Tuning a Helical Minibinder Against a Phosphotyrosine Phosphatase Domain

The target was a phosphotyrosine protein phosphatase I domain-containing protein: MKEKNYLFVCVENAGRSKMAEAFARHIGMNAKSAGTIPSSSVNSMVAQAMKERGIDLTDSRPVMLDDNLINWADMVIIMGCSLQDACPAPVLAAMQKKIVDWNIPDPKGKTMDEVRSIRDTIEKKVLQLAGEVAQINRKK

The starting design was a 63-residue minibinder: PPETLEEWLEELLKKGKVSKADALRFLFLSPEVQEEIFEEFKERENFTSKEFSEFMLEVRKRR

Computed backbone of the complex, before any changes:
Amino acid sequence: MKEKNYLFVCVENAGRSKMAEAFARHIGMNAKSAGTIPSSSVNSMVAQAMKERGIDLTDSRPVMLDDNLINWADMVIIMGCSLQDACPAPVLAAMQKKIVDWNIPDPKGKTMDEVRSIRDTIEKKVLQLAGEVAQINRKK
Amino acid sequence: PPETLEEWLEELLKKGKVSKADALRFLFLSPEVQEEIFEEFKERENFTSKEFSEFMLEVRKRR
């Protein structure tokens, strides 16, 4: 039985999308992540916050977003556009891909407590996503 | 011709002038960077997705 493929995207692939990928994989989802303009390494405060949840990002590296990753995904989840509003619907529709905007704050430059709050928000959203899939299947 | 950056980007996607990855990349840029890219390419009728990608990454580096 084929599992759905989830792609988490943020700018640097050093914080939000790495956390989402890790939480999703931890609960058995087939997940990858990428950055639109990846940094050289995972954010150290993010790595620390994830270690507190027993998840080791030591060998994790930011990855450049490309069309191969987008095509691999059944669903793309972006951590937020730079615009205050959601990404424009006509542009997303033109990509012919299911894209969801979670609009999660960037952990870069935040305090450790703020990074933990962002981590917990992402964990909750991943669990909600997994629960939504299970509920849809139950109604069938 | 498109009146907004969003309409312009949508047209480029539909015409295959910009990749899906580059469209997302553009959307994550600040308005100031988006406007600079728009100004560079708005009058060009012939450019490749590689040229677009390279310029976008170059402008981002200047932040």

The site on the target was largely nonpolar. Strand residues Val9, Cys10 and Ile78 lay among loops bearing Val11, Thr36, Ile37, Leu65, Asp66, Cys81, Pro88 and Met95, alongside helical residues Asp67, Ile70, Val91 and Ala94. The binder's second helix presented Lys20, Ala21, Leu24, Arg25, Leu27 and Phe28 to this surface. Its first helix met the target from Pro88 to Met95, and its fourth reached the target's Ile37.

All structures and binding outcomes here were predicted by computer, and none was measured. Each variant was built from the best design so far and compared with it, and mutations always refer to the binder.

The first variant, Glu6→Ile + Ala21→Asn + Arg63→Leu, was predicted to be severely damaging. Ala21 had rested against the target's Leu65 and Asp66, and Glu6 against its Pro88, while Arg63 had no lasting contact. A polar amide may have suited the Leu65 surface poorly, but no reliable complex emerged to test that idea.

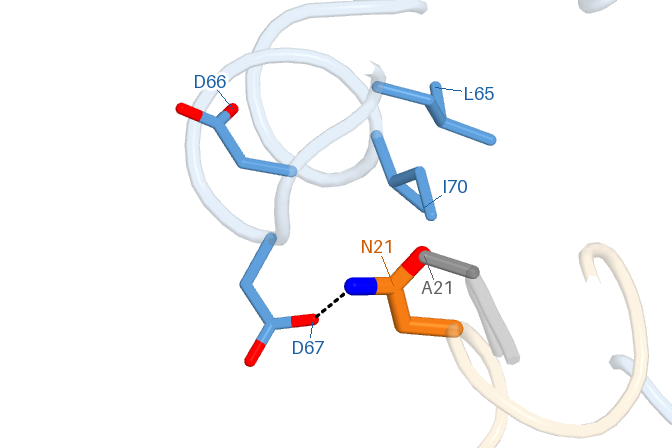
Ala21→Asn beside target Leu65, Asp66, Asp67 and Ile70, with the old side chain gray, the new one orange and target residues blue. Dashes in these pictures mark polar contacts in a single prediction; the text goes by what most predictions agree on, which may be fewer bonds.

With Glu10→Val + Ala21→Gln + Leu29→Ile, the modelled interface deteriorated sharply, leaving no dependable binding mode. Glu10 and Leu29 had only grazed the target, so suspicion fell on the second amide tried at position 21. The starting design was kept.

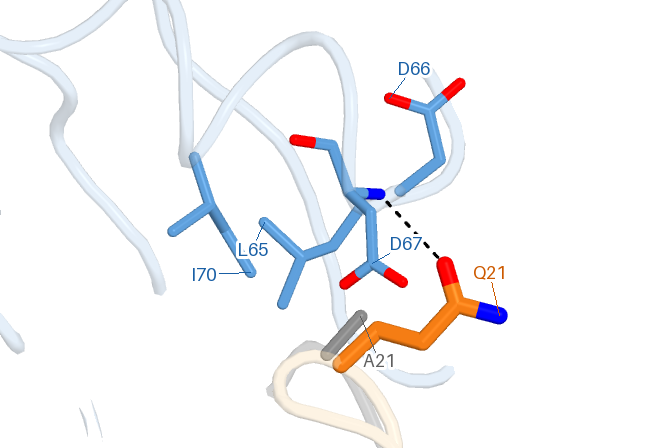
Ala21→Gln with target Leu65, Asp66, Asp67 and Ile70.

Leu27→Tyr + Leu29→Asn + Arg60→Val was also predicted to be highly damaging, and the binder could not be placed with confidence. Leu27 had packed against the target's Cys87 and Pro88, where a bulky phenol might not fit. The change at Arg60, which had leaned on target Ile37, could not be judged separately.

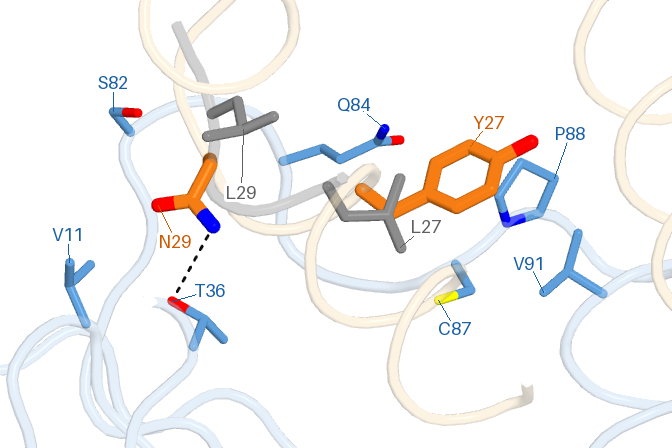
Leu27→Tyr and Leu29→Asn near target Ser82, Cys87, Pro88 and Val91.

Leu9→Tyr + Phe28→Val + Leu57→Val caused a steep deterioration of the modelled interface, with no credible pose. Phe28 had reached the target's Val9, Cys10, Val11, Thr36, Ile78 and Cys81, and a short, β-branched valine plausibly left that pocket underfilled. The other mutations altered residues that had touched target Val91 and Ile37.

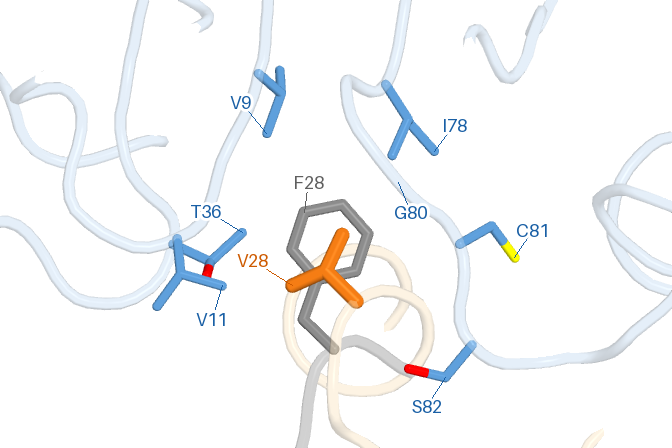
Phe28→Val amid target Val9, Val11, Thr36, Ile78 and Cys81.

Leu13→Ile + Phe28→Leu + Arg63→Gln was predicted to be advantageous and became the best design so far. Leu28 kept the target's Cys10, Val11, Thr36 and Ile78 but gave up Val9, Cys81 and a backbone hydrogen bond to Ser82. Ile13 still touched target Ala94 and Met95, and Gln63 stayed clear. Meanwhile the binder's Leu24 gained target Ile70 and Ile78, and its Ala23 gained Met95, although its Leu27 left Pro88. Leucine at 28 may have let the helix settle more closely while still occupying the pocket.

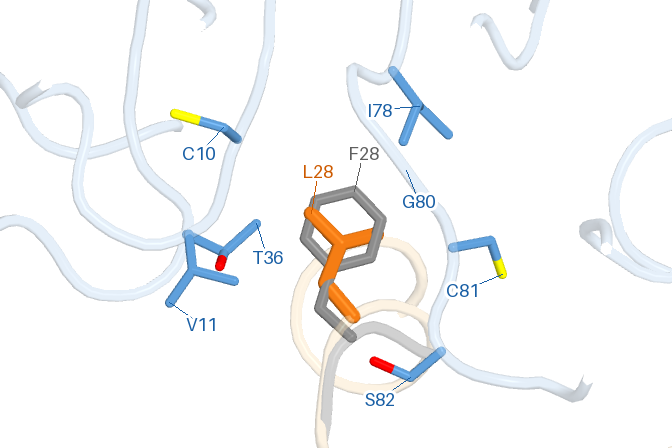
Phe28→Leu with target Cys10, Val11, Thr36 and Ile78.

The modelled interface improved with Val18→Ala + Ala21→Leu + Ser30→Pro, and these mutations were carried forward too. Leu21 spread across the target's Leu65, Asp66, Asp67 and Ile70, whereas Ala18 made no stable contact and Pro30 merely brushed target Ser82. Hydrogen bonds from binder positions 20, 21 and 25 disappeared, while Gln63 reached target Ile37. Broader nonpolar packing probably outweighed the lost bonds, although proline might also have stiffened its loop.

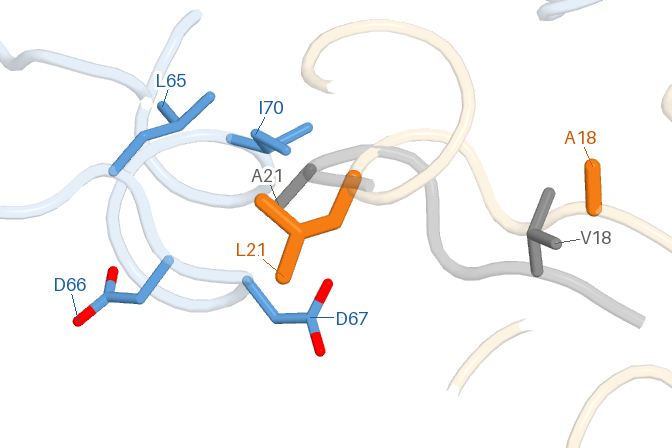
Ala21→Leu and Val18→Ala near target Leu65, Asp66, Asp67 and Ile70.

Glu6→Leu + Lys20→Asn + Leu29→Gln was predicted to be damaging. Lys20 had lain along the target's Ile70, Met95 and Lys97, but the short, polar asparagine retained only Met95. Leu6 added target Leu83, and Gln29 preserved a backbone hydrogen bond to target Ser82. The thinner packing at 20 was a plausible cause, together with the binder's Gln63 leaving Ile37.

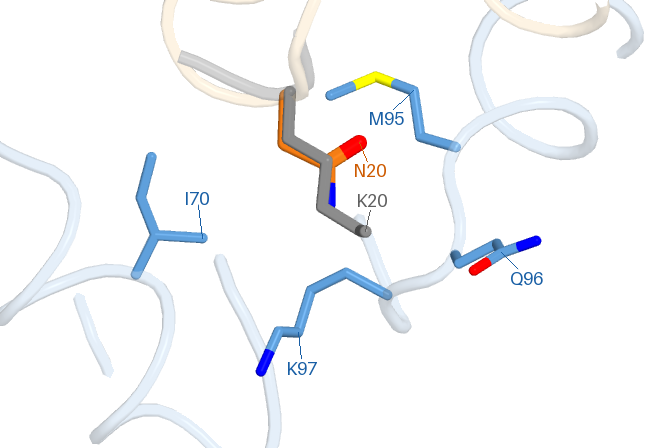
Lys20→Asn beside target Ile70, Met95 and Lys97.

Under Glu10→Asp + Leu21→Arg + Arg60→Glu, the modelled interface deteriorated greatly. Arg21 lost the target's Leu65, and proximity to its acidic Asp66 and Asp67 apparently did not compensate. The shorter Asp10 only skimmed target Pro90, and Glu60 let go of target Ile37 and Met64. Each mutation thus surrendered nonpolar contact.

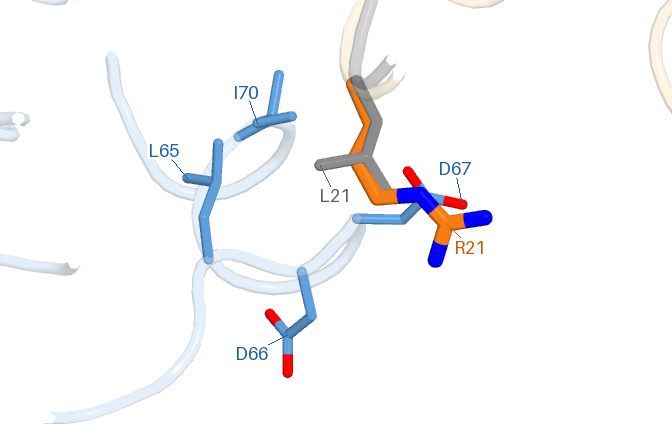
Leu21→Arg with target Leu65, Asp66, Asp67 and Ile70.

Glu10→Asp + Leu24→Tyr + Leu27→Tyr was predicted to be strongly damaging and yielded no trustworthy complex. Leu24 had nestled among the target's Leu65, Ile70, Ile78 and Met95, and Leu27 against its Cys87 and Val91. Tyrosines would probably have crowded these spaces and buried hydroxyl groups without partners.

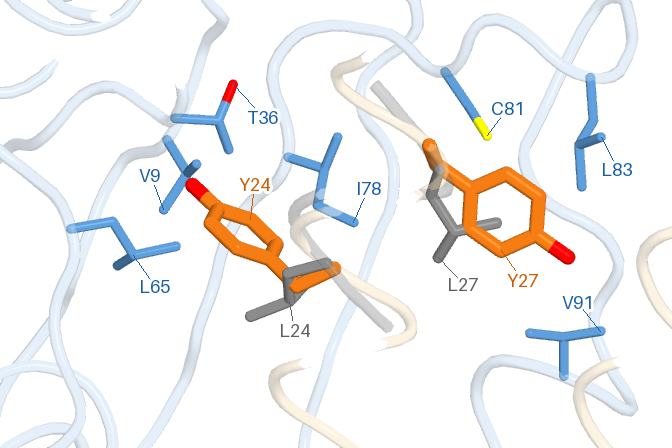
Leu24→Tyr and Leu27→Tyr laid onto the earlier design's pose, near target Leu65, Ile78, Cys81 and Val91.

A large deterioration of the modelled interface followed Leu21→Met + Arg25→Gln + Arg60→Leu. Met21 lost the target's Asp67, Gln25 kept its Thr36, and Leu60 held its Ile37 but not Met64. The binder's Leu27 and Leu28 also slipped from target Cys87 and Val11, respectively. These modest changes did not fully explain so large an effect.

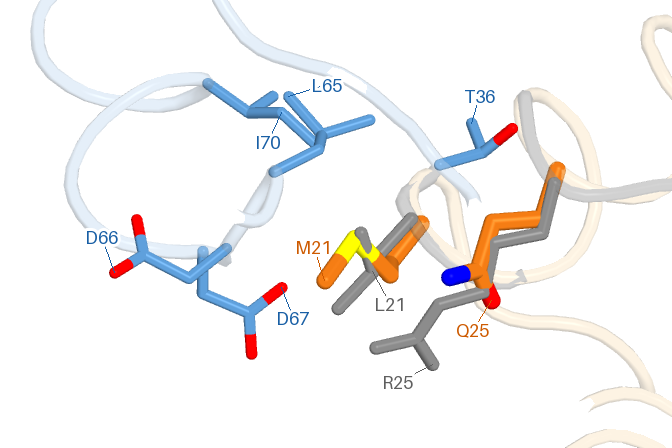
Leu21→Met and Arg25→Gln beside target Thr36, Leu65, Asp67 and Ile70.

Glu6→Gln + Leu24→Phe + Leu29→Val was predicted to be very damaging. Phe24 reached further than leucine, adding the target's Val76 and Ile99, but binder residues 21, 27 and 28 lost target Asp67, Cys87 and Val11, respectively. Gln6 kept target Pro88, while Val29 dropped the backbone hydrogen bond to target Ser82. The ring may have propped the helix away, gaining contacts at its neighbours' expense.

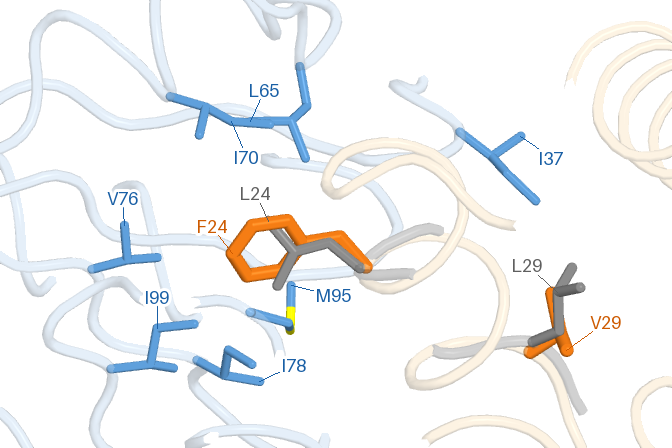
Leu24→Phe and Leu29→Val with target Ile37, Leu65, Val76, Ile78 and Ile99.

With Leu21→His + Leu27→Glu + Arg60→Gly, the modelled interface deteriorated so far that no convincing pose remained. Glutamate would have brought a charge to the target's nonpolar Cys87 and Val91, and histidine a polar ring to its Leu65 and Ile70. Glycine removed the side chain covering target Ile37 and Met64 and could also have loosened the fourth helix.

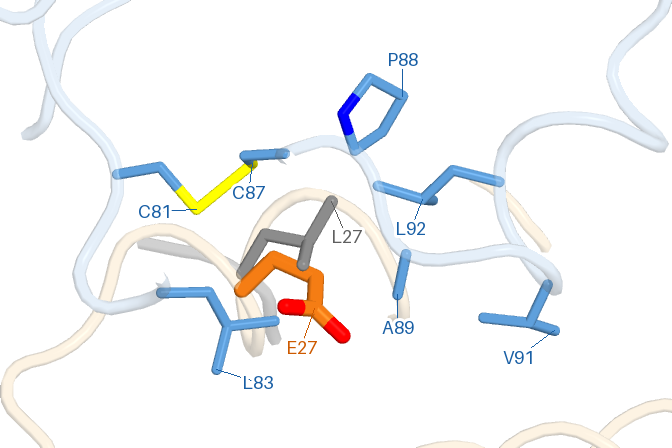
Leu27→Glu among target Cys81, Cys87, Pro88 and Val91.

Ile13→Leu + Leu24→Trp + Leu28→Arg was predicted to be severely damaging, and the binder found no secure placement. Leucine at 13 had been accommodated in the starting design, which pointed to the other mutations. Tryptophan was probably too large for the space by the target's Leu65 and Ile78, and arginine too long and charged for the pocket at its Cys10 and Val11.

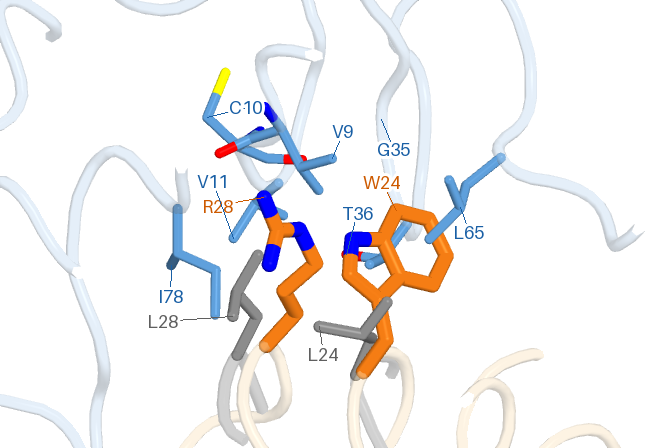
Ile13→Leu's companion mutations Leu24→Trp and Leu28→Arg laid onto the earlier design's pose, near target Cys10, Val11, Leu65 and Ile78.

The modelled interface deteriorated drastically with Leu21→Lys + Leu24→Thr + Leu28→Ser, again without a reliable complex. These leucines had formed a continuous stripe on successive turns of the second helix, running from the target's Ile70 to its Val11. Charged or small polar replacements presumably left that surface poorly covered.

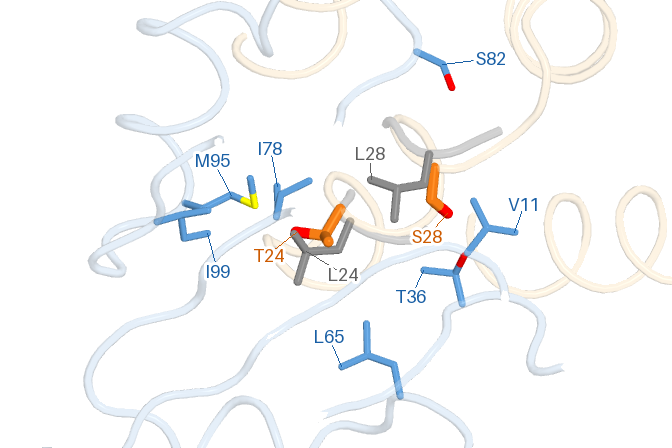
Leu28→Ser and Leu24→Thr laid onto the earlier design's pose, near target Val11, Thr36, Leu65 and Ile78.

Glu6→Leu + Pro30→Asn + Gln34→Tyr was predicted to be highly damaging, with no well-defined pose. The old contacts offered little explanation: Glu6 had touched the target's Pro88, Pro30 had grazed its Ser82, and Gln34 had stood clear. Since Leu6 had earlier been compatible with a docked complex, a change in the binder's own conformation was one possibility.

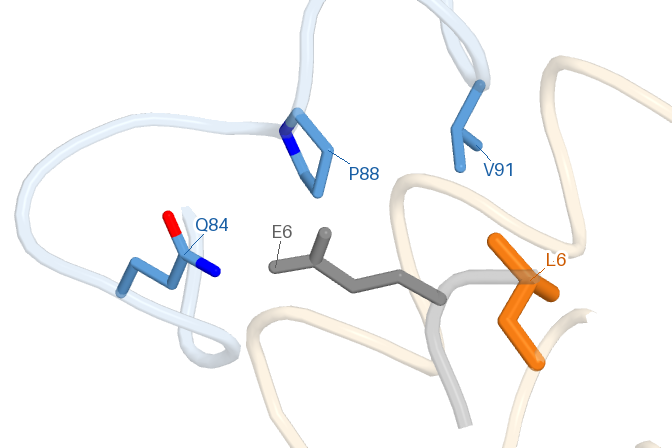
Glu6→Leu laid onto the earlier design's pose, beside target Gln84, Pro88 and Val91.

For Lys14→Glu + Lys20→Val + Met56→Val, the modelled interface deteriorated. Glu14 largely withdrew from the target's Ala94, and Val20 kept its Ile70 and Met95 but not Lys97. The binder's Gln63 lost target Ile37. Position 56 made no lasting contact, although valine, a weak helix former, might have unsettled the fourth helix. None of these mutations was kept.

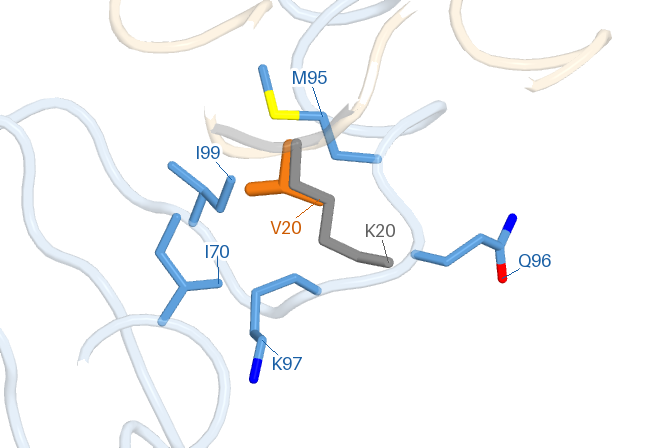
Lys20→Val with target Ile70, Met95 and Lys97.

Lys20→Val + Ala23→Ile + Arg60→Val was predicted to be advantageous and became the new best design so far. Val20 again touched the target's Ile70 and Met95, now with the larger Ile23 also against Met95, and Val60 retained target Ile37 without Met64. The binder's Glu10 gained target Val91 and its Leu27 exchanged Cys87 for Pro88, while its Lys14 and Leu24 left Ala94 and Met95, respectively. Val20 and Val60 had each appeared in a poorer variant, so fuller coverage of Met95 by Ile23 was an attractive explanation, though it was never tested alone.

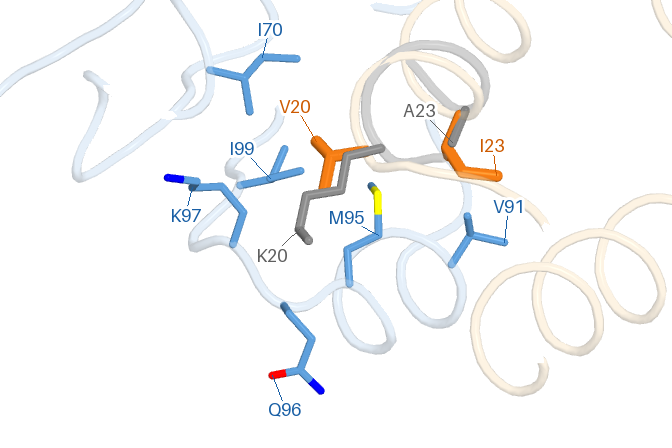
Lys20→Val and Ala23→Ile near target Ile70, Val91, Met95 and Ile99.

Glu10→Leu + Lys14→Glu + Leu27→Ile was predicted to be tolerated, with essentially no change, and was not adopted. Leu10 touched the target's Pro90 and Val91 as glutamate had, and position 14 stayed off the interface. Ile27 kept target Cys81 and traded Pro88 for Cys87, while binder residues 13 and 28 lost target Met95 and Val11, respectively. Similar nonpolar coverage may explain the similar result.

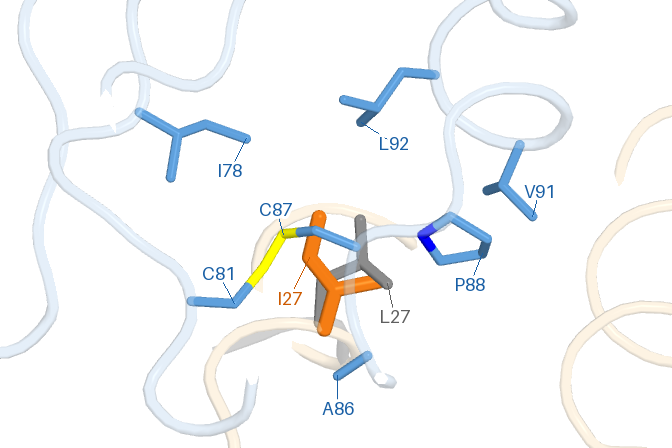
Leu27→Ile beside target Cys81, Cys87, Pro88 and Val91.

The best design overall combined Leu13→Ile + Val18→Ala + Lys20→Val + Ala21→Leu + Ala23→Ile + Phe28→Leu + Ser30→Pro + Arg60→Val + Arg63→Gln. Its interface was confidently modelled and predicted to be far better than that of the starting design.

Its sequence was: PPETLEEWLEELIKKGKASVLDILRFLLLPPEVQEEIFEEFKERENFTSKEFSEFMLEVVKRQ

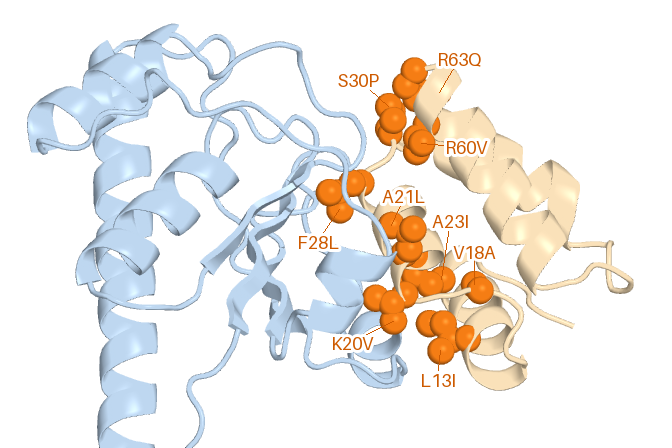
The whole final complex, with the target pale blue, the binder pale orange and side chains that differ from the start as orange spheres.

For this target, the predictions favored a stripe of medium-sized aliphatic side chains on the binder's second helix. Leucine was preferred at 21, over the target's Leu65 and Ile70; at 24, against its Leu65, Ile70, Ile78 and Ile99; and at 28, by its Cys10, Val11 and Thr36. Leucine or isoleucine served at 27, near target Cys81. Around this core, the best design covered target Met95 with Ile13, Val20 and Ile23, target Pro88 to Val91 with Glu6, Leu9 and Glu10, target Thr36 with Arg25, and target Ile37 with Val60 and Gln63.

The predictions disfavored variants with aromatic rings at 24 or 27, polar or charged residues anywhere in the stripe, or a side chain as short as valine at 28. Even methionine at 21 appeared only in a much poorer variant, and no replacement of Glu6 or Leu29 accompanied a gain. Because mutations always came in groups, these preferences remained inferences, but together they favored a snug nonpolar fit over added bulk or charge.